Researcher: The target is an anti-sigma factor antagonist from a Bacteroidota bacterium, possibly a single domain of it. The site is mostly helical, with some adjoining loop.

Target sequence: MSFNPDLNMTYSQEQHGKVLVFRLEGSLMGDTTQQQFKETLLRLLDAGQKNFILDMSAVRNVNSSGLGSLITLFSRTRSAGGEFILAALPANVRNLLHITRLDTVFTIKESVAEALQSVQ

Starting two-helix minibinder: SSELLRELFEVFFEVYEPLRPVFVEEAKRRHGGDEEKVSRAVRRFDRRYRELGRIVYDLLRENQ

The predicted pose of the binder on its target:
């Protein structure tokens, strides 16, 4: 079975000093990779990683499962004293966060570069 | 469309419960422990969420 970006997500990670940048692609619709992504970040938090940036520029869709995972990761990161930043949101994702009022909770930056500057 | 409305309805049922305590924590951080400002922010959040949820629910019923 091949990757379907309307139903599935992939991700990659890159270390930038004390910050981990994750580039997300496809859709946060509750697939196995989304669960693996969530578990990976929770393990990194337990191991002492404190600052995460999600590059969401290639995200197509997010449903309630995807939002729930983002809420959990945000809450756990902030509770550990770190920063969890959403960067480069596509318009449809920005609109969803506005309707759900998550835009008043999440830390959102227009680009990865801007997000990196904010957590120096 | 009715697919978008259904998705919004599911968001209200599945996201509000885990979101509310996170919103409260962030409100406390923003207002520095001013309990009255936190209470006002939370009451406004709850009211807006209920009102929007009711509107989406009514629209879904009308499209049935």
């Amino acid at each position: 079975m091949s990757f379907n970006p309307d139903l599935n997500m992939t991700y990659s990670q890159e270390q930038h000093g004390k910050v981990l940048v994750f580039r997300l692609e496809g859709s946060l619709m509750g697939d196995t990779t989304q669960q693996q992504f969530k578990e990976t970040l929770l393990r990194l938090l337990d191991a002492g990683q404190k600052n995460f940036i999600l590059d969401m520029s290639a995200v197509r869709n997010v449903n309630s499962s995807g939002l729930g995972s983002l809420i959990t990761l945000f809450s756990r990161t902030r509770s550990a004293g770190g920063e969890f930043i959403l960067a480069a949101l596509p318009a449809n994702v920005r609109n969803l966060l506005h309707i759900t009022r998550l835009d008043t909770v999440f830390t959102i930056k227009e680009s990865v570069a801007e997000a990196l500057q904010s957590v120096q | 469309s009715s697919e978008l409305l259904r998705e919004l309805f599911e968001v209200f049922f599945e996201v509000y419960e885990p979101l509310r305590p996170v919103f409260v924590e962030e409100a406390k951080r923003r207002h520095g422990g001013d309990e009255e400002k936190v209470s006002r922010a939370v009451r406004r959040f709850d009211r807006r969420y209920r009102e929007l949820g009711r509107i989406v629910y009514d629209l879904l019923r009308e499209n049935q």

Modeller: All structures and binding effects here are predictions, and experiments might show otherwise. The starting binder has no reliable placement on the target, so its contacts are unknown.

Researcher: What does E14D do in the binder's first helix?

Modeller: Predicted binding is essentially unchanged. Shortening the acidic side chain leaves the placement uncertain.

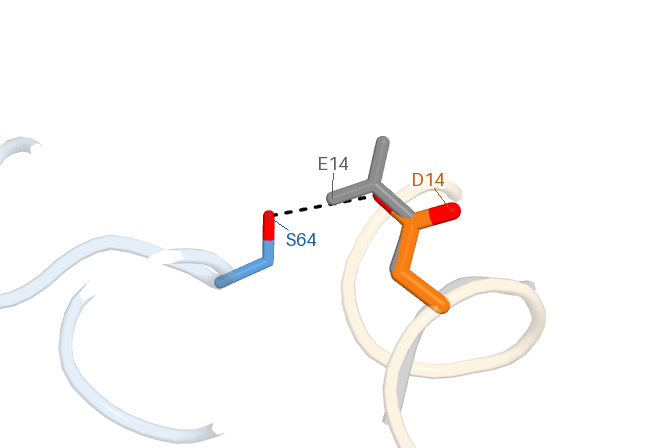
E14D beside target Ser64, with the old side chain gray, the new one orange and target residues blue. The close-ups each come from a single predicted structure, whose polar contacts are dashed; a bond that most other predictions lack is treated as absent in the text.

Researcher: And E14Q, removing the charge from that same glutamate?

Modeller: Again no real change is predicted, and no clear pose emerges. The incumbent, our best design so far, remains the starting sequence.

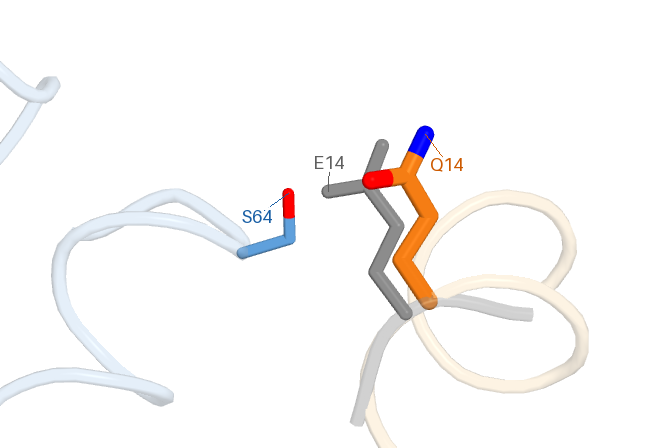
E14Q beside target Ser64.

Researcher: How about E7T, earlier in that helix?

Modeller: With no known partner for Glu7, there is no contact to follow. The complex is predicted to be about as stable. Thr7 rests against target Leu96, but the mutation is not kept.

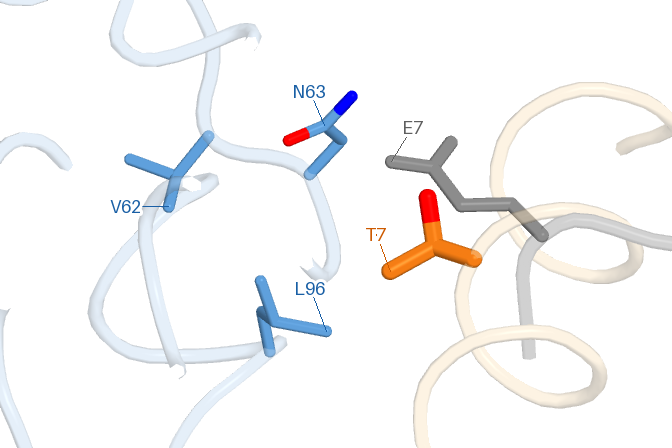
E7T with target Val62, Asn63 and Leu96.

Researcher: What about P18I/R48Y, one mutation in each helix?

Modeller: Neither original residue has an established contact. The pair is predicted to destabilize the complex, and with the pose still unresolved, contacts cannot explain why.

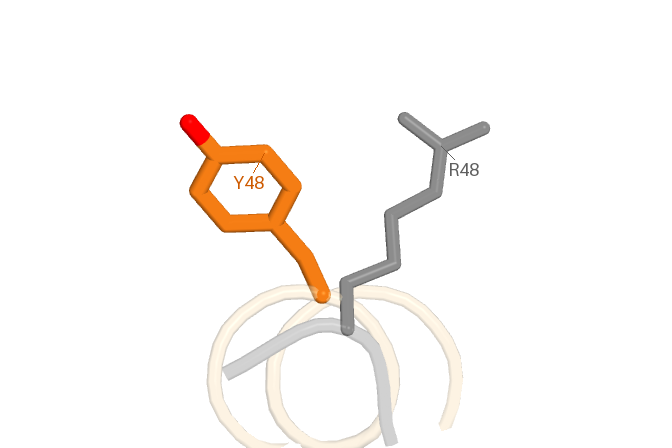
R48Y, with the old binder overlaid on the new pose and no target residue near enough to draw.

Researcher: What happens with L19A in the first helix?

Modeller: Leu19 has no defined partner either. The variant is predicted to bind better and becomes the incumbent. It now has a discernible pose, with Ala19 grazing target Ile71 and Leu102. Perhaps the smaller side chain lets the helix settle against them.

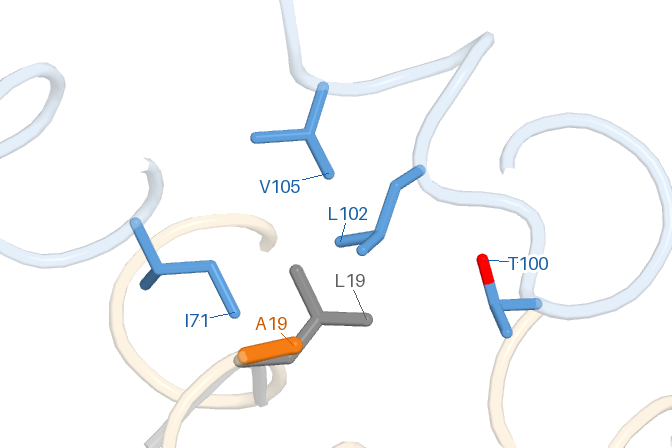
L19A with target Ile71, Thr100, Leu102 and Val105.

Researcher: On that incumbent, what does E14N/F23N do?

Modeller: Binder Glu14 touches and hydrogen-bonds to target Ser64, while Phe23 lies against target Val105. This trial is predicted to bind far worse, and the pose becomes unreliable. Asparagine may be too short for the first contact or too polar for the second.

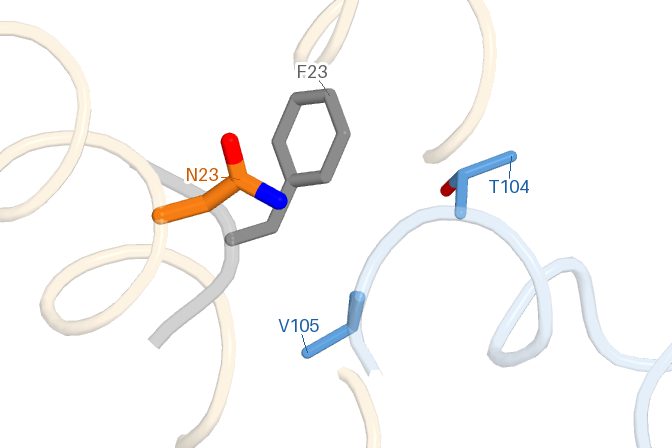
F23N with target Thr104 and Val105.

Researcher: And V11I?

Modeller: Binder Val11 only skims target Leu67, Leu96 and Thr100. Isoleucine is predicted to stabilize the complex and is carried forward. It sits firmly against Leu96, so its extra carbon probably fills a hydrophobic gap.

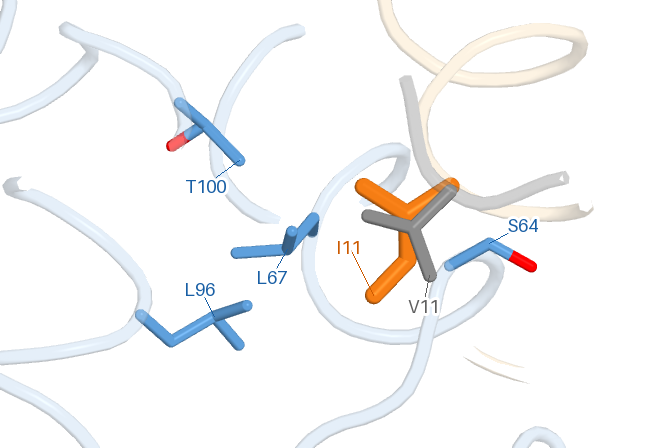
V11I with target Ser64, Leu67, Leu96 and Thr100.

Researcher: How does V22T/E25T fare?

Modeller: Binder Val22 nestles against target Ile71, Phe74 and Ser75, while Glu25 has no lasting partner. Predicted binding is much worse. Thr22 keeps only Phe74, and Glu14 loses its hydrogen bond to Ser64. A hydroxyl may suit this largely nonpolar patch poorly, though E25T could contribute.

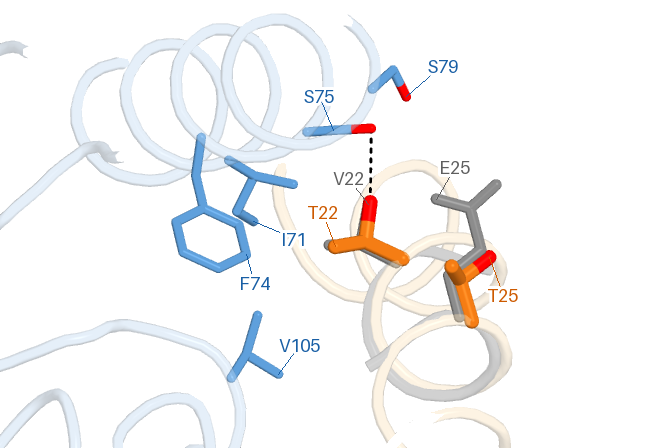
V22T/E25T with target Ile71, Phe74, Ser75, Ser79 and Val105.

Researcher: What about A19I/Y49F?

Modeller: Ala19 lightly contacts target Ile71 and Leu102. Tyr49, in the second helix, leans on target Thr100 and hydrogen-bonds to its backbone. The pair is predicted to destabilize the complex greatly, leaving no dependable pose. Isoleucine may crowd the interface, and phenylalanine lacks the hydroxyl for that bond. Either could be responsible.

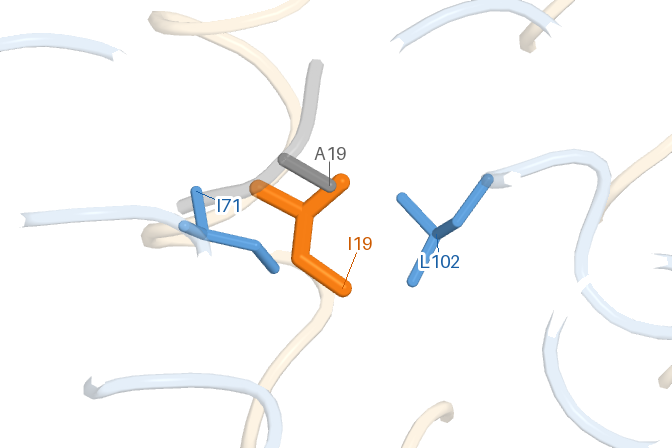
A19I with target Ile71 and Leu102.

Researcher: And A19V/L52W?

Modeller: Ala19 has those same light contacts, and second-helix Leu52 just reaches target Ile99. This variant is predicted to bind far worse, with its placement uncertain. Leucine, isoleucine and valine all fit the idea that position 19 has little room, but here the bulky tryptophan could also be the cause.

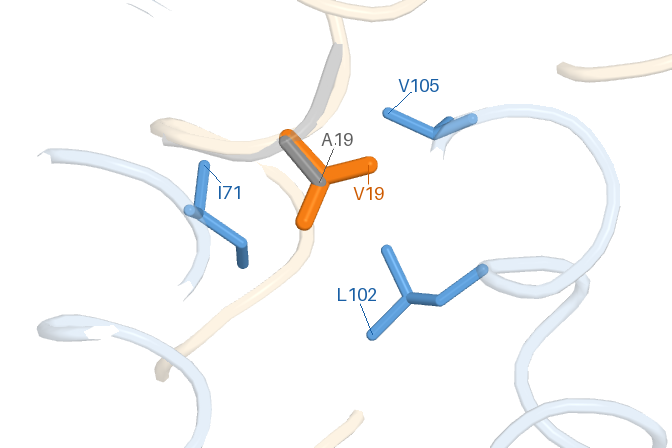
A19V with target Ile71, Leu102 and Val105.

Researcher: What does F12I/E26D do?

Modeller: Binder Phe12 brushes target Ile99, and Glu26 lies against target Phe74 while forming a salt bridge with Arg78. The prediction is worse binding. Ile12 makes no consistent contact, and Asp26 keeps the bridge but leaves Phe74. Binder Arg29 also loses touch with Arg78, and Arg30 loses its hydrogen bond to the target's Thr104 backbone. Both replacements may lack reach.

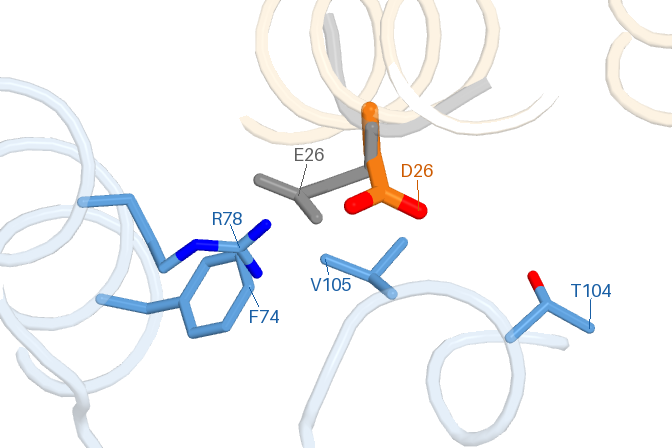
E26D with target Phe74, Arg78, Thr104 and Val105.

Researcher: How about E10D/L52N?

Modeller: Binder Glu10 and Leu52 make only glancing contact with target Ser64 and Ile99, respectively. Together the mutations are predicted to stabilize the complex, giving a new incumbent. Asp10 has no steady partner, but Asn52 hydrogen-bonds to the Ile99 backbone. Binder Val22 and Phe23 also gain contact with target Val105 and Thr104, respectively. The amide may anchor the second helix, though its effect is not isolated.

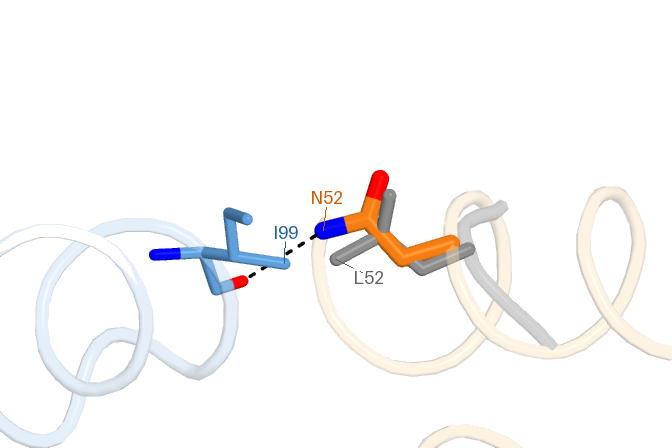
L52N with target Ile99.

Researcher: What about L4F/E7T?

Modeller: Binder Leu4 has no persistent contact, and Glu7 rests on target Asn63. The variant is predicted to bind better, and both mutations stay. Phe4 and binder Leu8 now meet target Ile99, while Thr7 skims target Val62, Asn63 and Leu96. Binder Phe45 gains target Val105, Val15 loses target Leu67, and Arg48 moves away from the like-charged target Arg101. Added hydrophobic burial is a plausible reason. E7T alone changed little, but on a different background, so Phe4 cannot take sole credit.

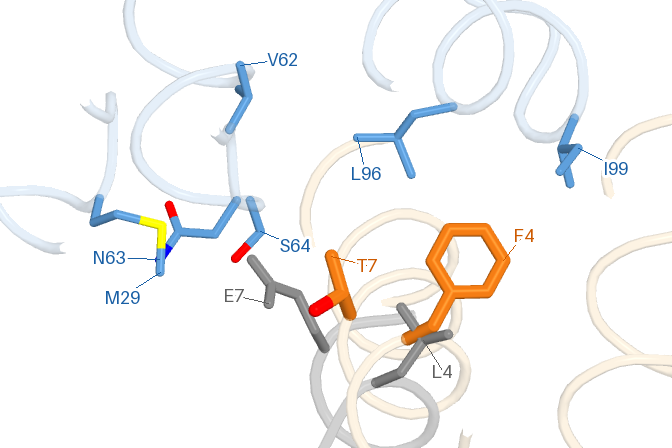
L4F/E7T with target Met29, Val62, Asn63, Ser64, Leu96 and Ile99.

Researcher: And E26Y?

Modeller: Binder Glu26 contacts target Phe74 and Arg78, salt-bridging the latter. Tyrosine is predicted to destabilize the complex severely. It lies against target Thr104 instead, and the bridge is gone. Binder Leu8, Val22 and Phe23 lose target Leu96, Ser75 and Thr104, respectively, and Arg48 returns near Arg101. Losing the charge while adding bulk probably unseats the helix.

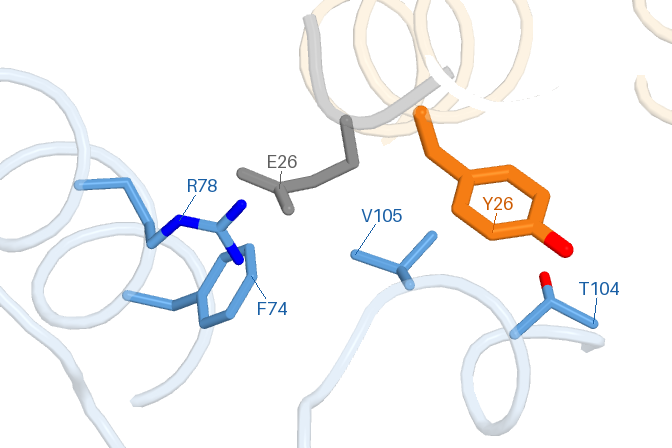
E26Y with target Phe74, Arg78, Thr104 and Val105.

Researcher: How does V15N/N63A fare?

Modeller: Binder Val15 touches target Ser64 and Leu102, while the binder's own Asn63, ending its second helix, has no regular partner. Better binding is predicted, and this becomes the incumbent. Asn15 hydrogen-bonds to the Ser64 backbone and contacts Ser64 and Ile71, while Ala63 stays unengaged. The new bond is the likelier explanation, although the mutations come together.

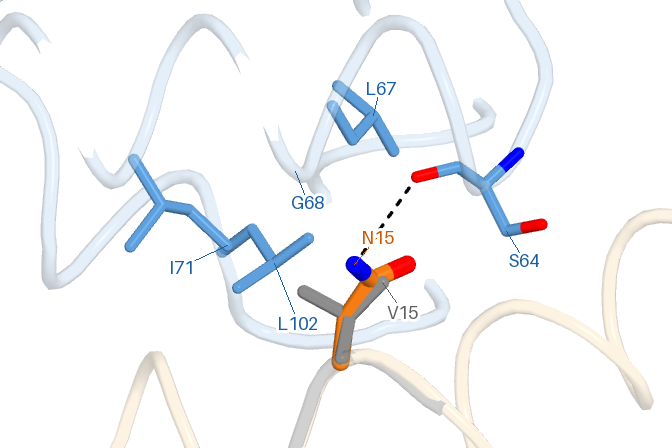
V15N with target Ser64, Leu67, Gly68, Ile71 and Leu102.

Researcher: What happens with P21A/V22A?

Modeller: Binder Pro21 makes no stable contact, while Val22 sits against target Phe74, Ser75 and Val105. The pair is predicted to bind much worse, and the pose is no longer trustworthy. Alanine may underfill the patch that threonine seemed too polar for, though removing proline could also reshape the helix.

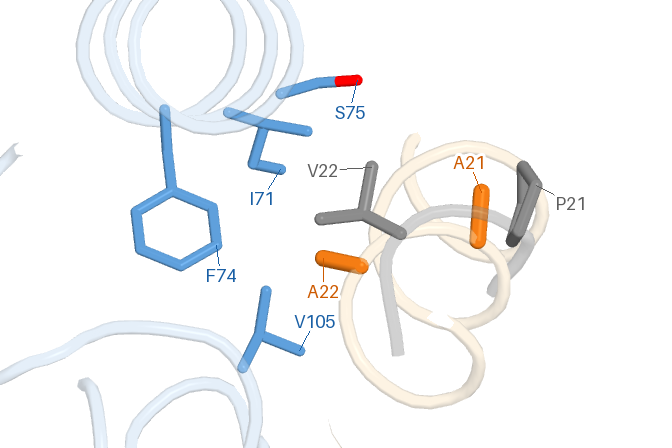
P21A/V22A overlaid on the earlier design's pose, with target Ile71, Phe74, Ser75 and Val105.

Researcher: Which design is best overall?

Modeller: The one carrying L4F/E7T/E10D/V11I/V15N/L19A/L52N/N63A. It is predicted to bind far better than the start, with a confidently modelled interface.

Final sequence: SSEFLRTLFDIFFENYEPARPVFVEEAKRRHGGDEEKVSRAVRRFDRRYRENGRIVYDLLREAQ

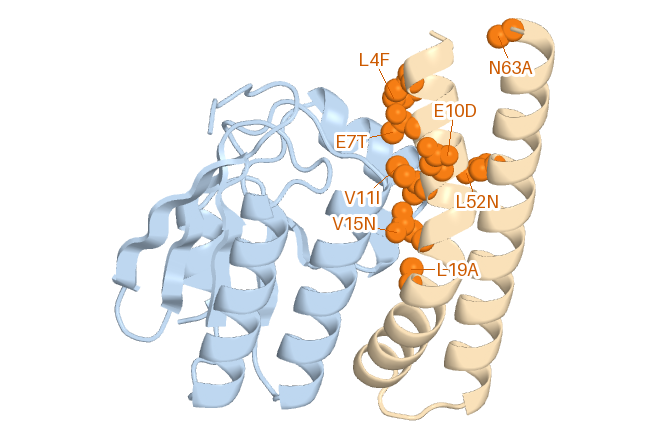
The final complex, with the target pale blue, the binder pale orange and side chains differing from the start as orange spheres.

Researcher: So what does this target want from a binder?

Modeller: The predictions favor a hydrophobic face on the first helix. Binder Phe4, Leu8 and Phe12 cover target Ile99, and Ile11 fills the space by target Leu67, Leu96 and Thr100. Val22 meets target Phe74, Ser75 and Val105, with Phe23 and second-helix Phe45 also on Val105. Position 19 appears best kept small.

They also favor well-placed polar groups: binder Glu14 and Asn15 at target Ser64, Asn52 at the Ile99 backbone, and a long acidic side chain at 26 for target Arg78. Binder Arg29 hydrogen-bonds to the Arg78 backbone, though it and Arg48 remain near like charges on the target.

The clearest thing to avoid is tyrosine in place of Glu26. On the less certain evidence of paired mutations, the predictions also disfavor bulk at 19 or 52, polar residues at 22 or 23, and trimming Phe12, Val22 or the Tyr49 hydroxyl.